The target is small ribosomal subunit protein bS20 from Bacteria division WOR-3.

Target sequence: MLAKKSISSLKRERQNKRRRVRNRSRRAALKTALKRFQTVKSKAEAEKLLDDVQSTIDRSARHNIIHRNTARRLKSRIAREVAQLH

Starting nanobody, numbered sequentially along the chain: QVQLQESGGGLVQAGGSLRLSCAASGRTSTIQEMGWFRQAPGKEREFVAAVDLLGGSTYYADSVKGRFTISRDNAKNTVFLQMNSLKPEDTAVYYCAGSLIAEGILEPEDVDYWGKGTQVTVSS

Predicted complex (target, then binder):
């Protein structure tokens, strides 16, 4: 049995697609920052990127890409990893 | 830089159990979610299970709920998939997946790192 979608259901689907495109761009920005951090080899290089990565994480939380608690835990994990680098 | 390595696949009779492991190596502090997908011949890769590494929440596909359990070893960035009451339809290549953003139930496009896969074959 197939149910036809209502006009309001189709409008909601279009709105969800537009929201998903905007969120994809913000997700891509966060992923780019995290991938840059993953490529650095030394503590000195990691420390130079730390402010930018943490700012991007905070911005991602403000735009609801990640939860505030997730952002806090992620920043803590990154800071601990930097402290353990040479 | 991040690499995922699966192990634990193999041949098992229906009703049996297997435990898959996935170890994440490299700069893993940024991975927020790890999980498993599977792909049977001629089918699309489908979500199986995932765990949010920061919050601990777990997610399962309906087809595996009650039979599969995902867990993690916090100290080693390793996740496990305990597969009980296996059925022939569980036969697939199982892929470890890692995501930089936790989404709960993952779509393939959300996955940033894939393992090479491990074959699970369930004979009747």
């Amino acid at each position: 049995m197939l149910a036809k979608k209502s006009i309001s259901s189709l409008k909601r689907e279009r709105q969800n697609k537009r929201r998903r495109v905007r969120n994809r761009s913000r997700r891509a920005a966060l992923k780019t920052a995290l991938k840059r951090f993953q490529t650095v080899k030394s503590k000195a290089e990691a420390e130079k990127l730390l402010d930018d990565v943490q700012s991007t994480i905070d911005r991602s939380a403000r735009h609801n890409i990640i939860h505030r608690n997730t952002a806090r835990r992620l920043k803590s994990r990154i800071a601990r990893e930097v402290a353990q680098l040479h | 830089q991040v690499q995922l390595q699966e192990s634990g696949g193999g041949l098992v009779q229906a009703g049996g159990s297997l435990r898959l492991s996935c170890a994440a190596s490299g700069r893993t502090s940024t991975i927020q979610e790890m999980g498993w997908f599977r792909q049977a011949p001629g089918k699309e890769r489908e979500f199986v299970a995932a765990v949010d590494l920061l919050g601990g929440s777990t997610y399962y596909a309906d087809s595996v709920k009650g039979r599969f359990t995902i867990s993690r070893d916090n100290a080693k960035n390793t996740v496990f998939l305990q597969m009980n009451s296996l059925k022939p339809e569980d036969t697939a290549v199982y892929y470890c997946a890692g995501s930089l953003i936790a989404e709960g139930i993952l779509e393939p496009e959300d996955v940033d790192y894939w393992g090479k896969g491990t074959q699970v074959t369930v004979s009747s």

Every structure and outcome here is a computed prediction, and none comes from measurement.

## Design 1: positions 29 and 103

The binder's edits are serine 29 to methionine in CDR1 and glutamate 103 to asparagine in CDR3. Ser29 lies against target Arg77 and Glu81 and hydrogen bonds to both, while Glu103 forms a salt bridge with target Arg27. The pair is predicted to impair binding severely, so the starting nanobody remains the baseline. No reliable binding arrangement emerges. Methionine may be too long for this spot, though either edit could be responsible.

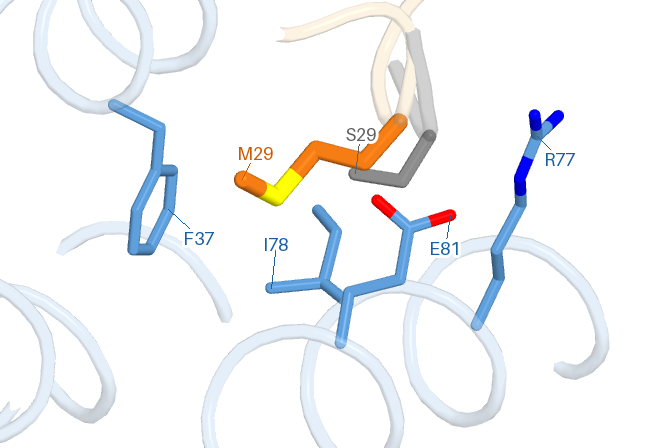
Serine 29 to methionine beside target Phe37, Arg77, Ile78 and Glu81, with the old side chain gray, the new one orange and target residues blue. Here and below, any dashes link polar atoms that lie close in one sampled model; the text follows the consensus of the predictions, so the two can differ.

## Design 2: positions 27, 54 and 101

This design changes arginine 27 to glutamate, leucine 54 to methionine and isoleucine 101 to threonine. Binder Arg27 pairs with target Glu81 and hydrogen bonds to the target backbone at Phe37 and Val40. Leu54 rests on target Arg73, Leu74 and Arg77, and Ile101 on target Arg27, Leu30 and Lys31. The combination is predicted to be very harmful and is dropped. The nanobody cannot be placed with confidence, and the charge reversal beside target Glu81 is one plausible cause.

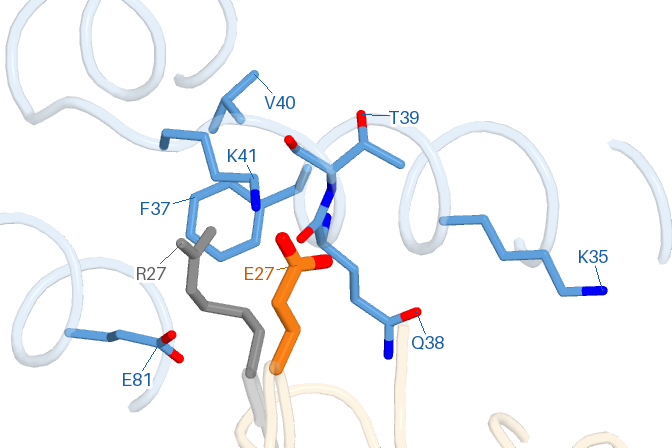
Arginine 27 to glutamate, overlaid on the baseline's pose, near target Phe37, Val40 and Glu81.

## Design 3: positions 27 and 110

Arginine 27 to asparagine comes with aspartate 110 to tyrosine. Besides its polar bonds, binder Arg27 leans on target Phe37, Gln38 and Leu85; the backbone of Asp110 bonds to target Lys31. These edits are predicted to impair binding greatly, and the baseline stands. The complex is too uncertain to read, but asparagine probably lacks the reach and charge to replace arginine.

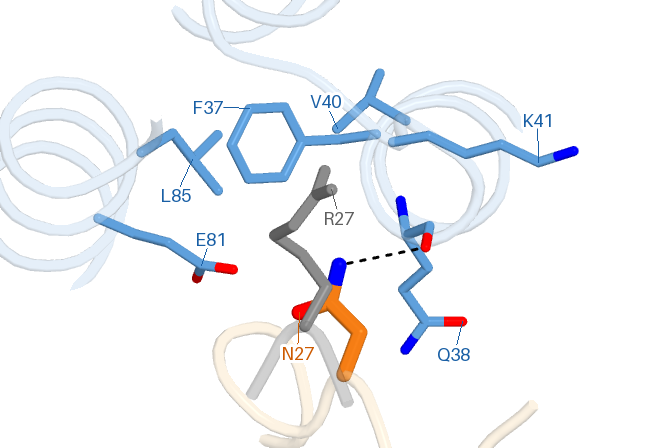
Arginine 27 to asparagine among target Phe37, Gln38, Glu81 and Leu85.

## Design 4: positions 27 and 113

Here the edits are arginine 27 to alanine and tyrosine 113 to phenylalanine. The arginine links target Phe37 and Val40 to Glu81, and the tyrosine hydrogen bonds to target Gln38. Predicted to be strongly harmful, the pair is discarded. Ala27 reaches only target Gln38, which Phe113 merely grazes. Both edits remove hydrogen bonding groups, so both may contribute.

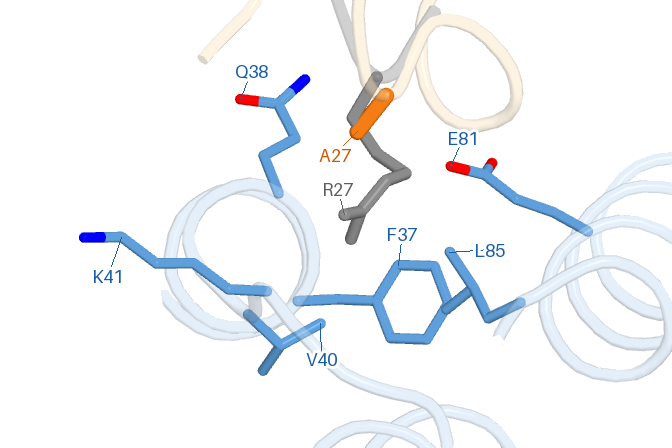
Arginine 27 to alanine with target Phe37, Gln38, Val40 and Glu81.

## Design 5: positions 27, 101 and 112

This design combines arginine 27 to leucine, isoleucine 101 to methionine and aspartate 112 to tryptophan. The arginine pairs with target Glu81, the isoleucine sits against the target helix around Leu30, and the aspartate forms salt bridges with target Lys31 and Lys35. The set is predicted to impair binding severely and is not kept. There is no trustworthy pose, perhaps because charge pairing is removed from CDR1 and CDR3 at once.

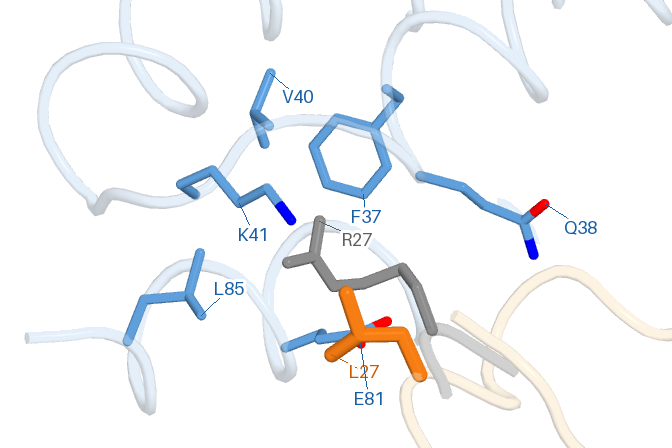
Arginine 27 to leucine near target Phe37, Val40, Glu81 and Leu85.

## Design 6: positions 30 and 55

Next come threonine 30 to tyrosine and glycine 55 to glutamate. Thr30 touches target Leu34 and Ile78 and hydrogen bonds to Gln38, while Gly55 only brushes target Arg73. The edits are predicted to be harmless but bring no gain, so the baseline stays. Tyr30 lies against target Phe37, Gln38 and Ile78 and bonds to Glu81; Glu55 finds no lasting partner. Binder Thr28 and Ser29 lose backbone hydrogen bonds, which may offset the ring's new contacts.

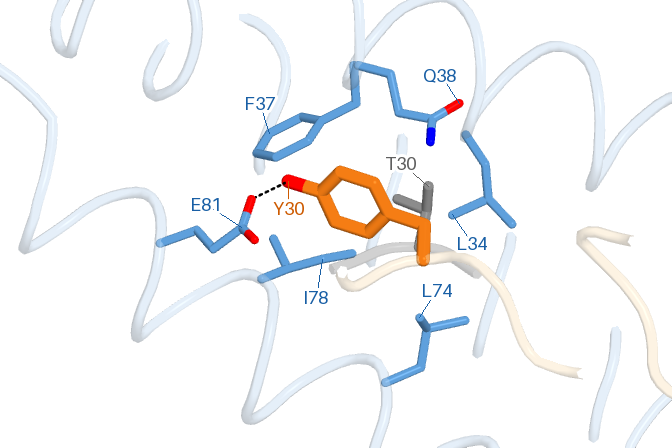
Threonine 30 to tyrosine among target Leu34, Phe37, Gln38, Ile78 and Glu81.

## Design 7: positions 33 and 54

Glutamate 33 to alanine accompanies leucine 54 to tyrosine. Glu33 has no persistent target contact, whereas Leu54, in CDR2, covers target Arg73, Leu74 and Arg77. The pair is predicted to improve binding, and this design becomes the baseline. Tyr54 rests on target Arg77, Ala33 stays out of contact, and binder Glu103 gains a hydrogen bond to target Thr70. These contacts do not clearly explain the gain. An aromatic ring may suit the arginine, or removing Glu33 may help indirectly.

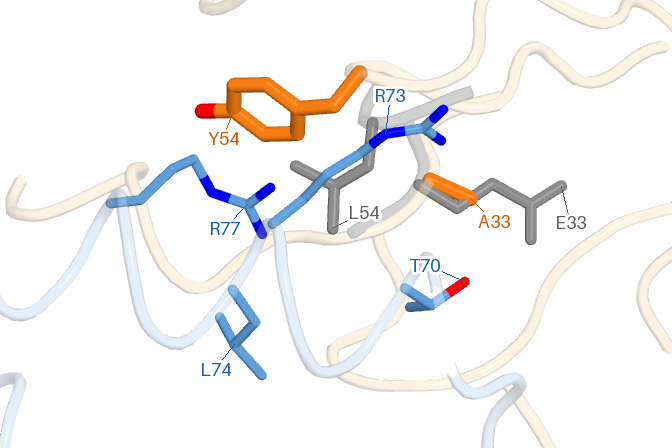
Leucine 54 to tyrosine and glutamate 33 to alanine, with target Thr70, Arg73, Leu74 and Arg77.

## Design 8: position 112

The only edit is aspartate 112 to glutamate, at a residue that lies against target Lys31 in a salt bridge. It is predicted to be very harmful and is rejected. The nanobody's placement becomes uncertain. Since the charge is unchanged, the extra methylene seems to be the trouble, perhaps carrying the carboxylate past its partner.

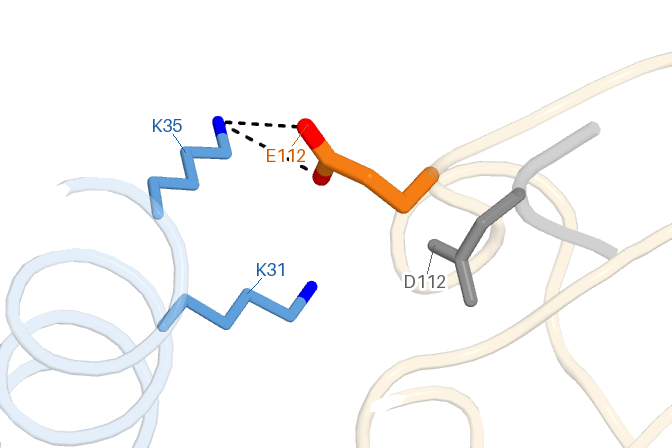
Aspartate 112 to glutamate beside target Lys31 and Lys35.

## Design 9: positions 29 and 101

This design makes the edits serine 29 to alanine and isoleucine 101 to glutamate. Ser29 hydrogen bonds to target Arg77 and Glu81, and Ile101 contacts target Arg27, Leu30, Lys31 and Ile66. Binding is predicted to be essentially unchanged, and the baseline holds. The pose shifts: Ala29 nestles against target Arg77, Ile78 and Glu81, and Glu101 pairs with target Arg27. Losses elsewhere, including the bond from Glu103 to target Thr70, may cancel these gains.

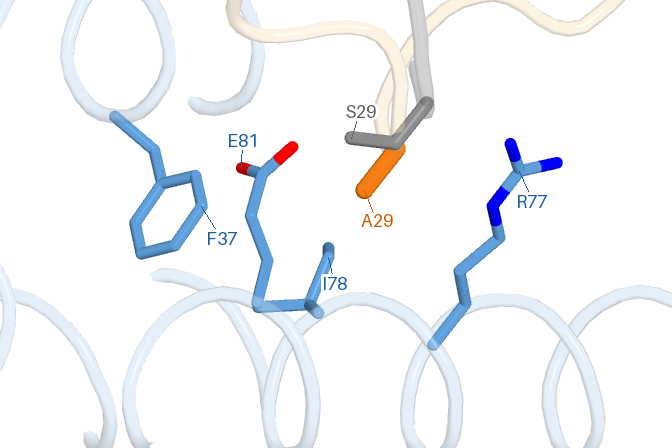
Serine 29 to alanine with target Phe37, Arg77, Ile78 and Glu81.

## Design 10: position 29

Serine 29 to arginine replaces, on its own, the residue bonded to target Arg77 and Glu81. The edit is predicted to impair binding sharply and is dropped. No dependable complex results. Although arginine could in principle pair with target Glu81, it is probably too bulky here, and target Arg77 may repel it.

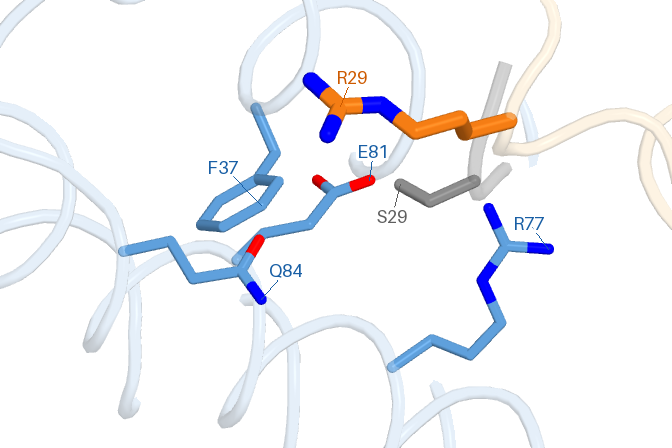
Serine 29 to arginine near target Phe37, Arg77, Glu81 and Gln84.

## Design 11: positions 29 and 103

Serine 29 to threonine is paired with glutamate 103 to proline. The serine bonds to target Arg77 and Glu81, the glutamate to target Thr70. Together the edits are predicted to be highly harmful, leaving the baseline in place. Thr29 keeps the bond to Glu81 but not to Arg77, and Pro103 has no stable contact. The branched threonine may crowd CDR1, or proline may distort CDR3.

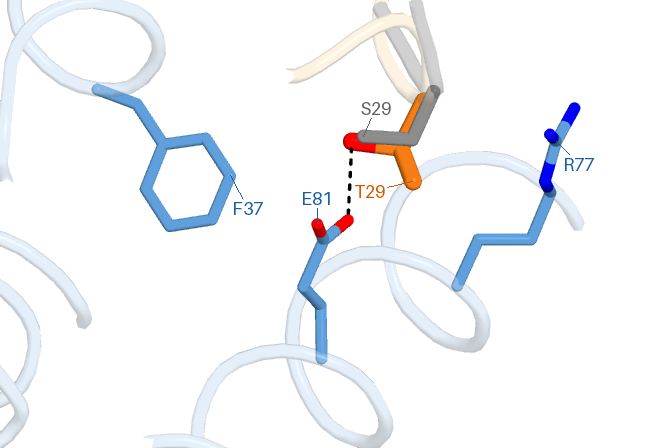
Serine 29 to threonine beside target Phe37, Arg77 and Glu81.

## Design 12: positions 29, 57 and 103

The edits are serine 29 to alanine, serine 57 to glycine and glutamate 103 to arginine. Ser29 bonds to target Arg77 and Glu81 and Glu103 to target Thr70, while Ser57 has no regular partner. The combination is predicted to be helpful, and all three are carried forward. Ala29 fits against target Arg77, Ile78 and Glu81, and its backbone and that of Thr28 bond to Glu81. Gly57 stays clear, and Arg103 sits near the like charge of target Arg27. Snugger CDR1 packing may contribute, but it also appeared in design 9 without a gain, so the credit is unresolved.

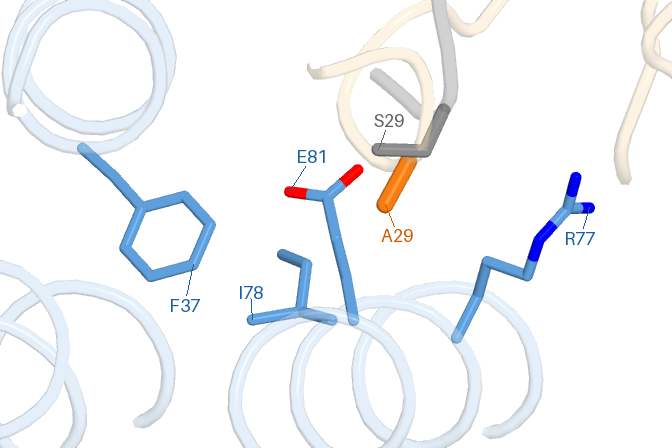
Serine 29 to alanine among target Phe37, Arg77, Ile78 and Glu81.

## Design 13: position 101

Isoleucine 101 to glutamate now comes alone, replacing a side chain that touches target Arg27, Leu30 and Lys31. It is predicted to improve binding and joins the baseline. Glu101 forms a salt bridge with target Arg27 and still leans on Lys31. The contrast with design 9 may reflect binder position 103: there it was another acid, whereas here it is an arginine whose repulsion from the target Glu101 could soften.

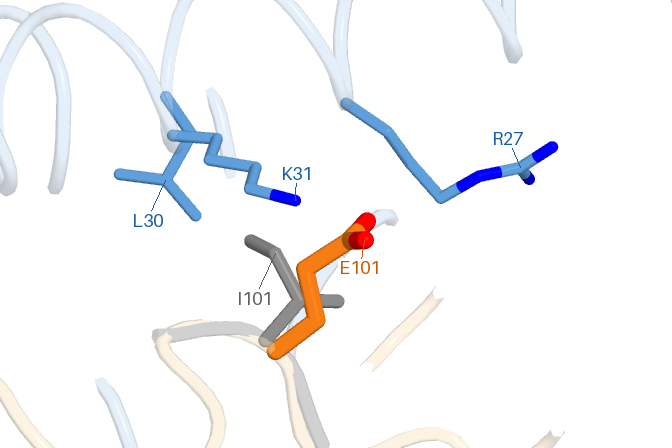
Isoleucine 101 to glutamate with target Arg27, Leu30 and Lys31.

## Design 14: positions 54 and 112

Tyrosine 54 to tryptophan comes with aspartate 112 to glutamate. In this baseline Tyr54 spans target Thr70, Arg73, Leu74 and Arg77, and Asp112 pairs with target Lys31. The edits are predicted to be severely harmful and are discarded. Trp54 retains only target Arg73, and Glu112 switches to target Lys35. That glutamate was very harmful alone in design 8, so the tryptophan's share is unclear.

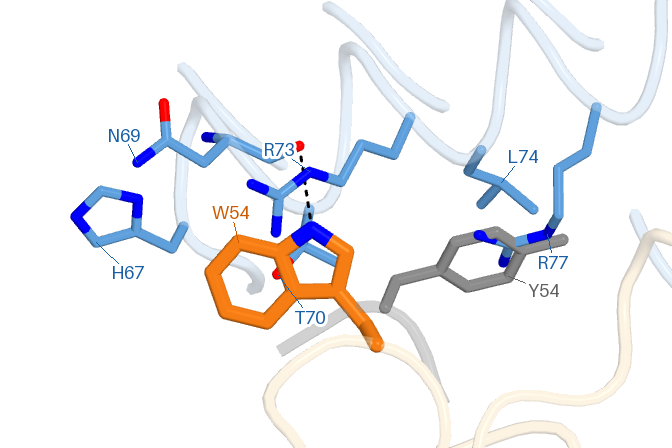
Tyrosine 54 to tryptophan near target Thr70, Arg73, Leu74 and Arg77.

## Design 15: position 28

Threonine 28 to isoleucine alters a residue whose backbone hydrogen bonds to target Glu81. This edit is predicted to be harmless, with no advantage, and is not adopted. Ile28 makes the same bond, which suggests that the main chain matters more here than the side chain.

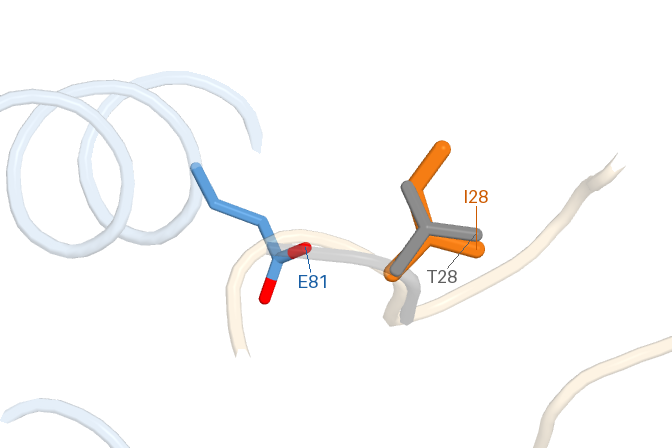
Threonine 28 to isoleucine beside target Glu81.

## Design 16: positions 27, 28 and 54

This design combines arginine 27 to tyrosine, threonine 28 to isoleucine and tyrosine 54 to phenylalanine. Binder Arg27 and Thr28 both engage target Glu81, and Tyr54 lies along the target helix from Thr70 to Arg77. The set is predicted to impair binding greatly, so the baseline stands. Tyr27 contacts target Gln38, Val40 and Leu85, but the salt bridge and CDR1's backbone bonds to Glu81 vanish. Phe54 keeps the tyrosine's contacts and Ile28 was harmless alone, making loss of the arginine the likeliest cause.

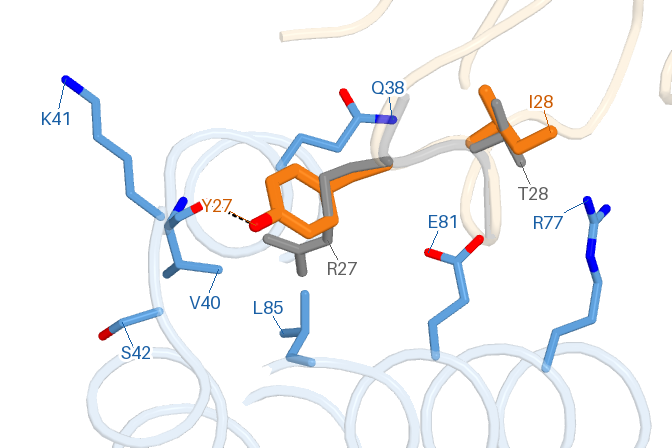
Arginine 27 to tyrosine and threonine 28 to isoleucine, with target Gln38, Val40, Arg77, Glu81 and Leu85.

## Design 17: position 112

Aspartate 112 to tyrosine changes the salt bridge partner of target Lys31. The edit is predicted to be harmful and is not kept. Tyr112 rests on target Lys35 instead. Binder Glu101 picks up a salt bridge with Lys31, which may compensate in part.

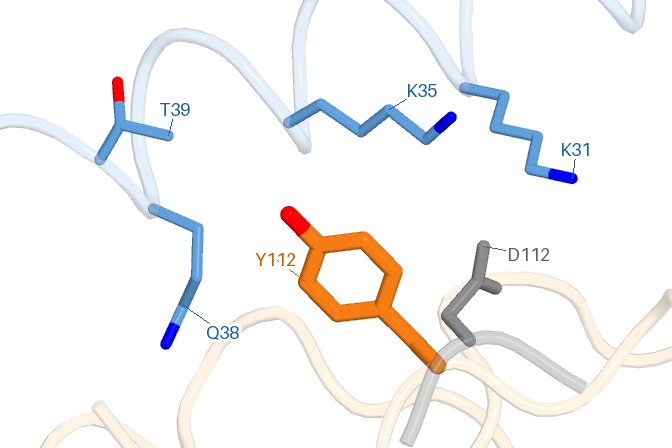
Aspartate 112 to tyrosine near target Lys31, Lys35, Gln38 and Thr39.

## Design 18: position 110

Aspartate 110 to glutamate lengthens a residue that only skims target Lys31. It is predicted to leave binding about the same, and the baseline is retained. Glu110 makes no sustained contact, while elsewhere binder Asn77 gains a hydrogen bond to target Arg77. Position 110 seems peripheral enough to accept a longer acid.

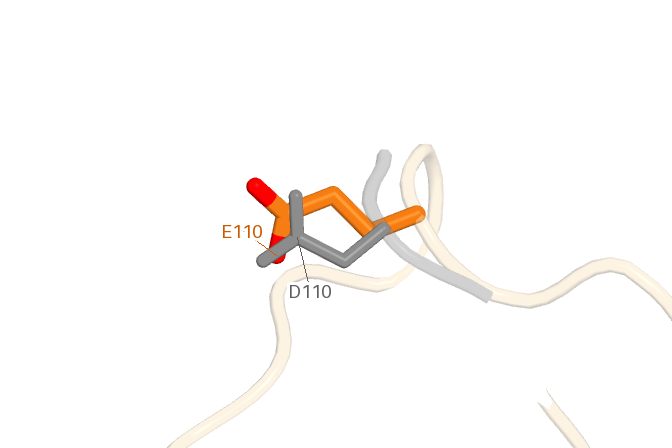
Aspartate 110 to glutamate, with no target residue near enough to draw.

## What the target wants

Design 13 is the best overall, and its edits are predicted to improve binding greatly over the start. It carries serine 29 to alanine, glutamate 33 to alanine, leucine 54 to tyrosine, serine 57 to glycine, isoleucine 101 to glutamate and glutamate 103 to arginine, and its interface is modelled with confidence.

Final sequence: QVQLQESGGGLVQAGGSLRLSCAASGRTATIQAMGWFRQAPGKEREFVAAVDLYGGGTYYADSVKGRFTISRDNAKNTVFLQMNSLKPEDTAVYYCAGSLEARGILEPEDVDYWGKGTQVTVSS

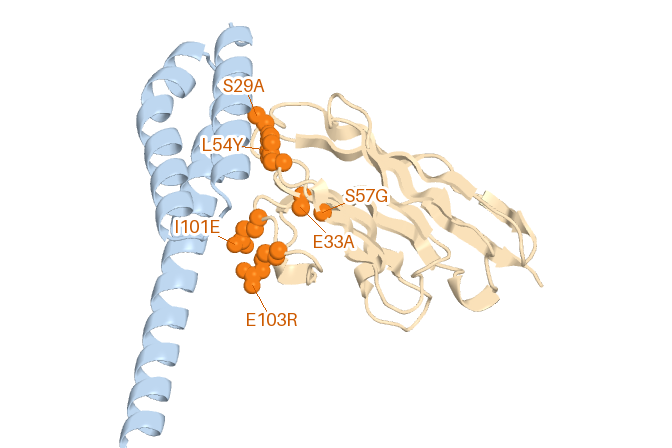
The whole final complex, with the target pale blue, the binder pale orange and side chains that differ from the start as orange spheres.

In CDR1, the predictions favor arginine at position 27, reaching both target Glu81 and the target backbone at Phe37 and Val40. Every design replacing it fares far worse, though each also carries other edits. Position 29 does best small, as alanine or serine, against target Arg77 and Glu81; designs with methionine, arginine or threonine there all suffer. Positions 28 and 30 appear more tolerant.

In CDR2, they favor tyrosine at position 54, lying along target Thr70, Arg73, Leu74 and Arg77. Its benefit is never isolated, and neither is that of Ala33, Gly57 or Arg103.

In CDR3, they favor well-placed acids facing the target's basic helix: glutamate at 101 for target Arg27, at least alongside binder Arg103, and aspartate at 112 for target Lys31. Leu100 against target Lys31 and Lys35, and Tyr113 bonded to target Gln38, complete that face. The changes they weigh against most consistently are removing binder Arg27, enlarging position 29 and replacing Asp112, even with glutamate.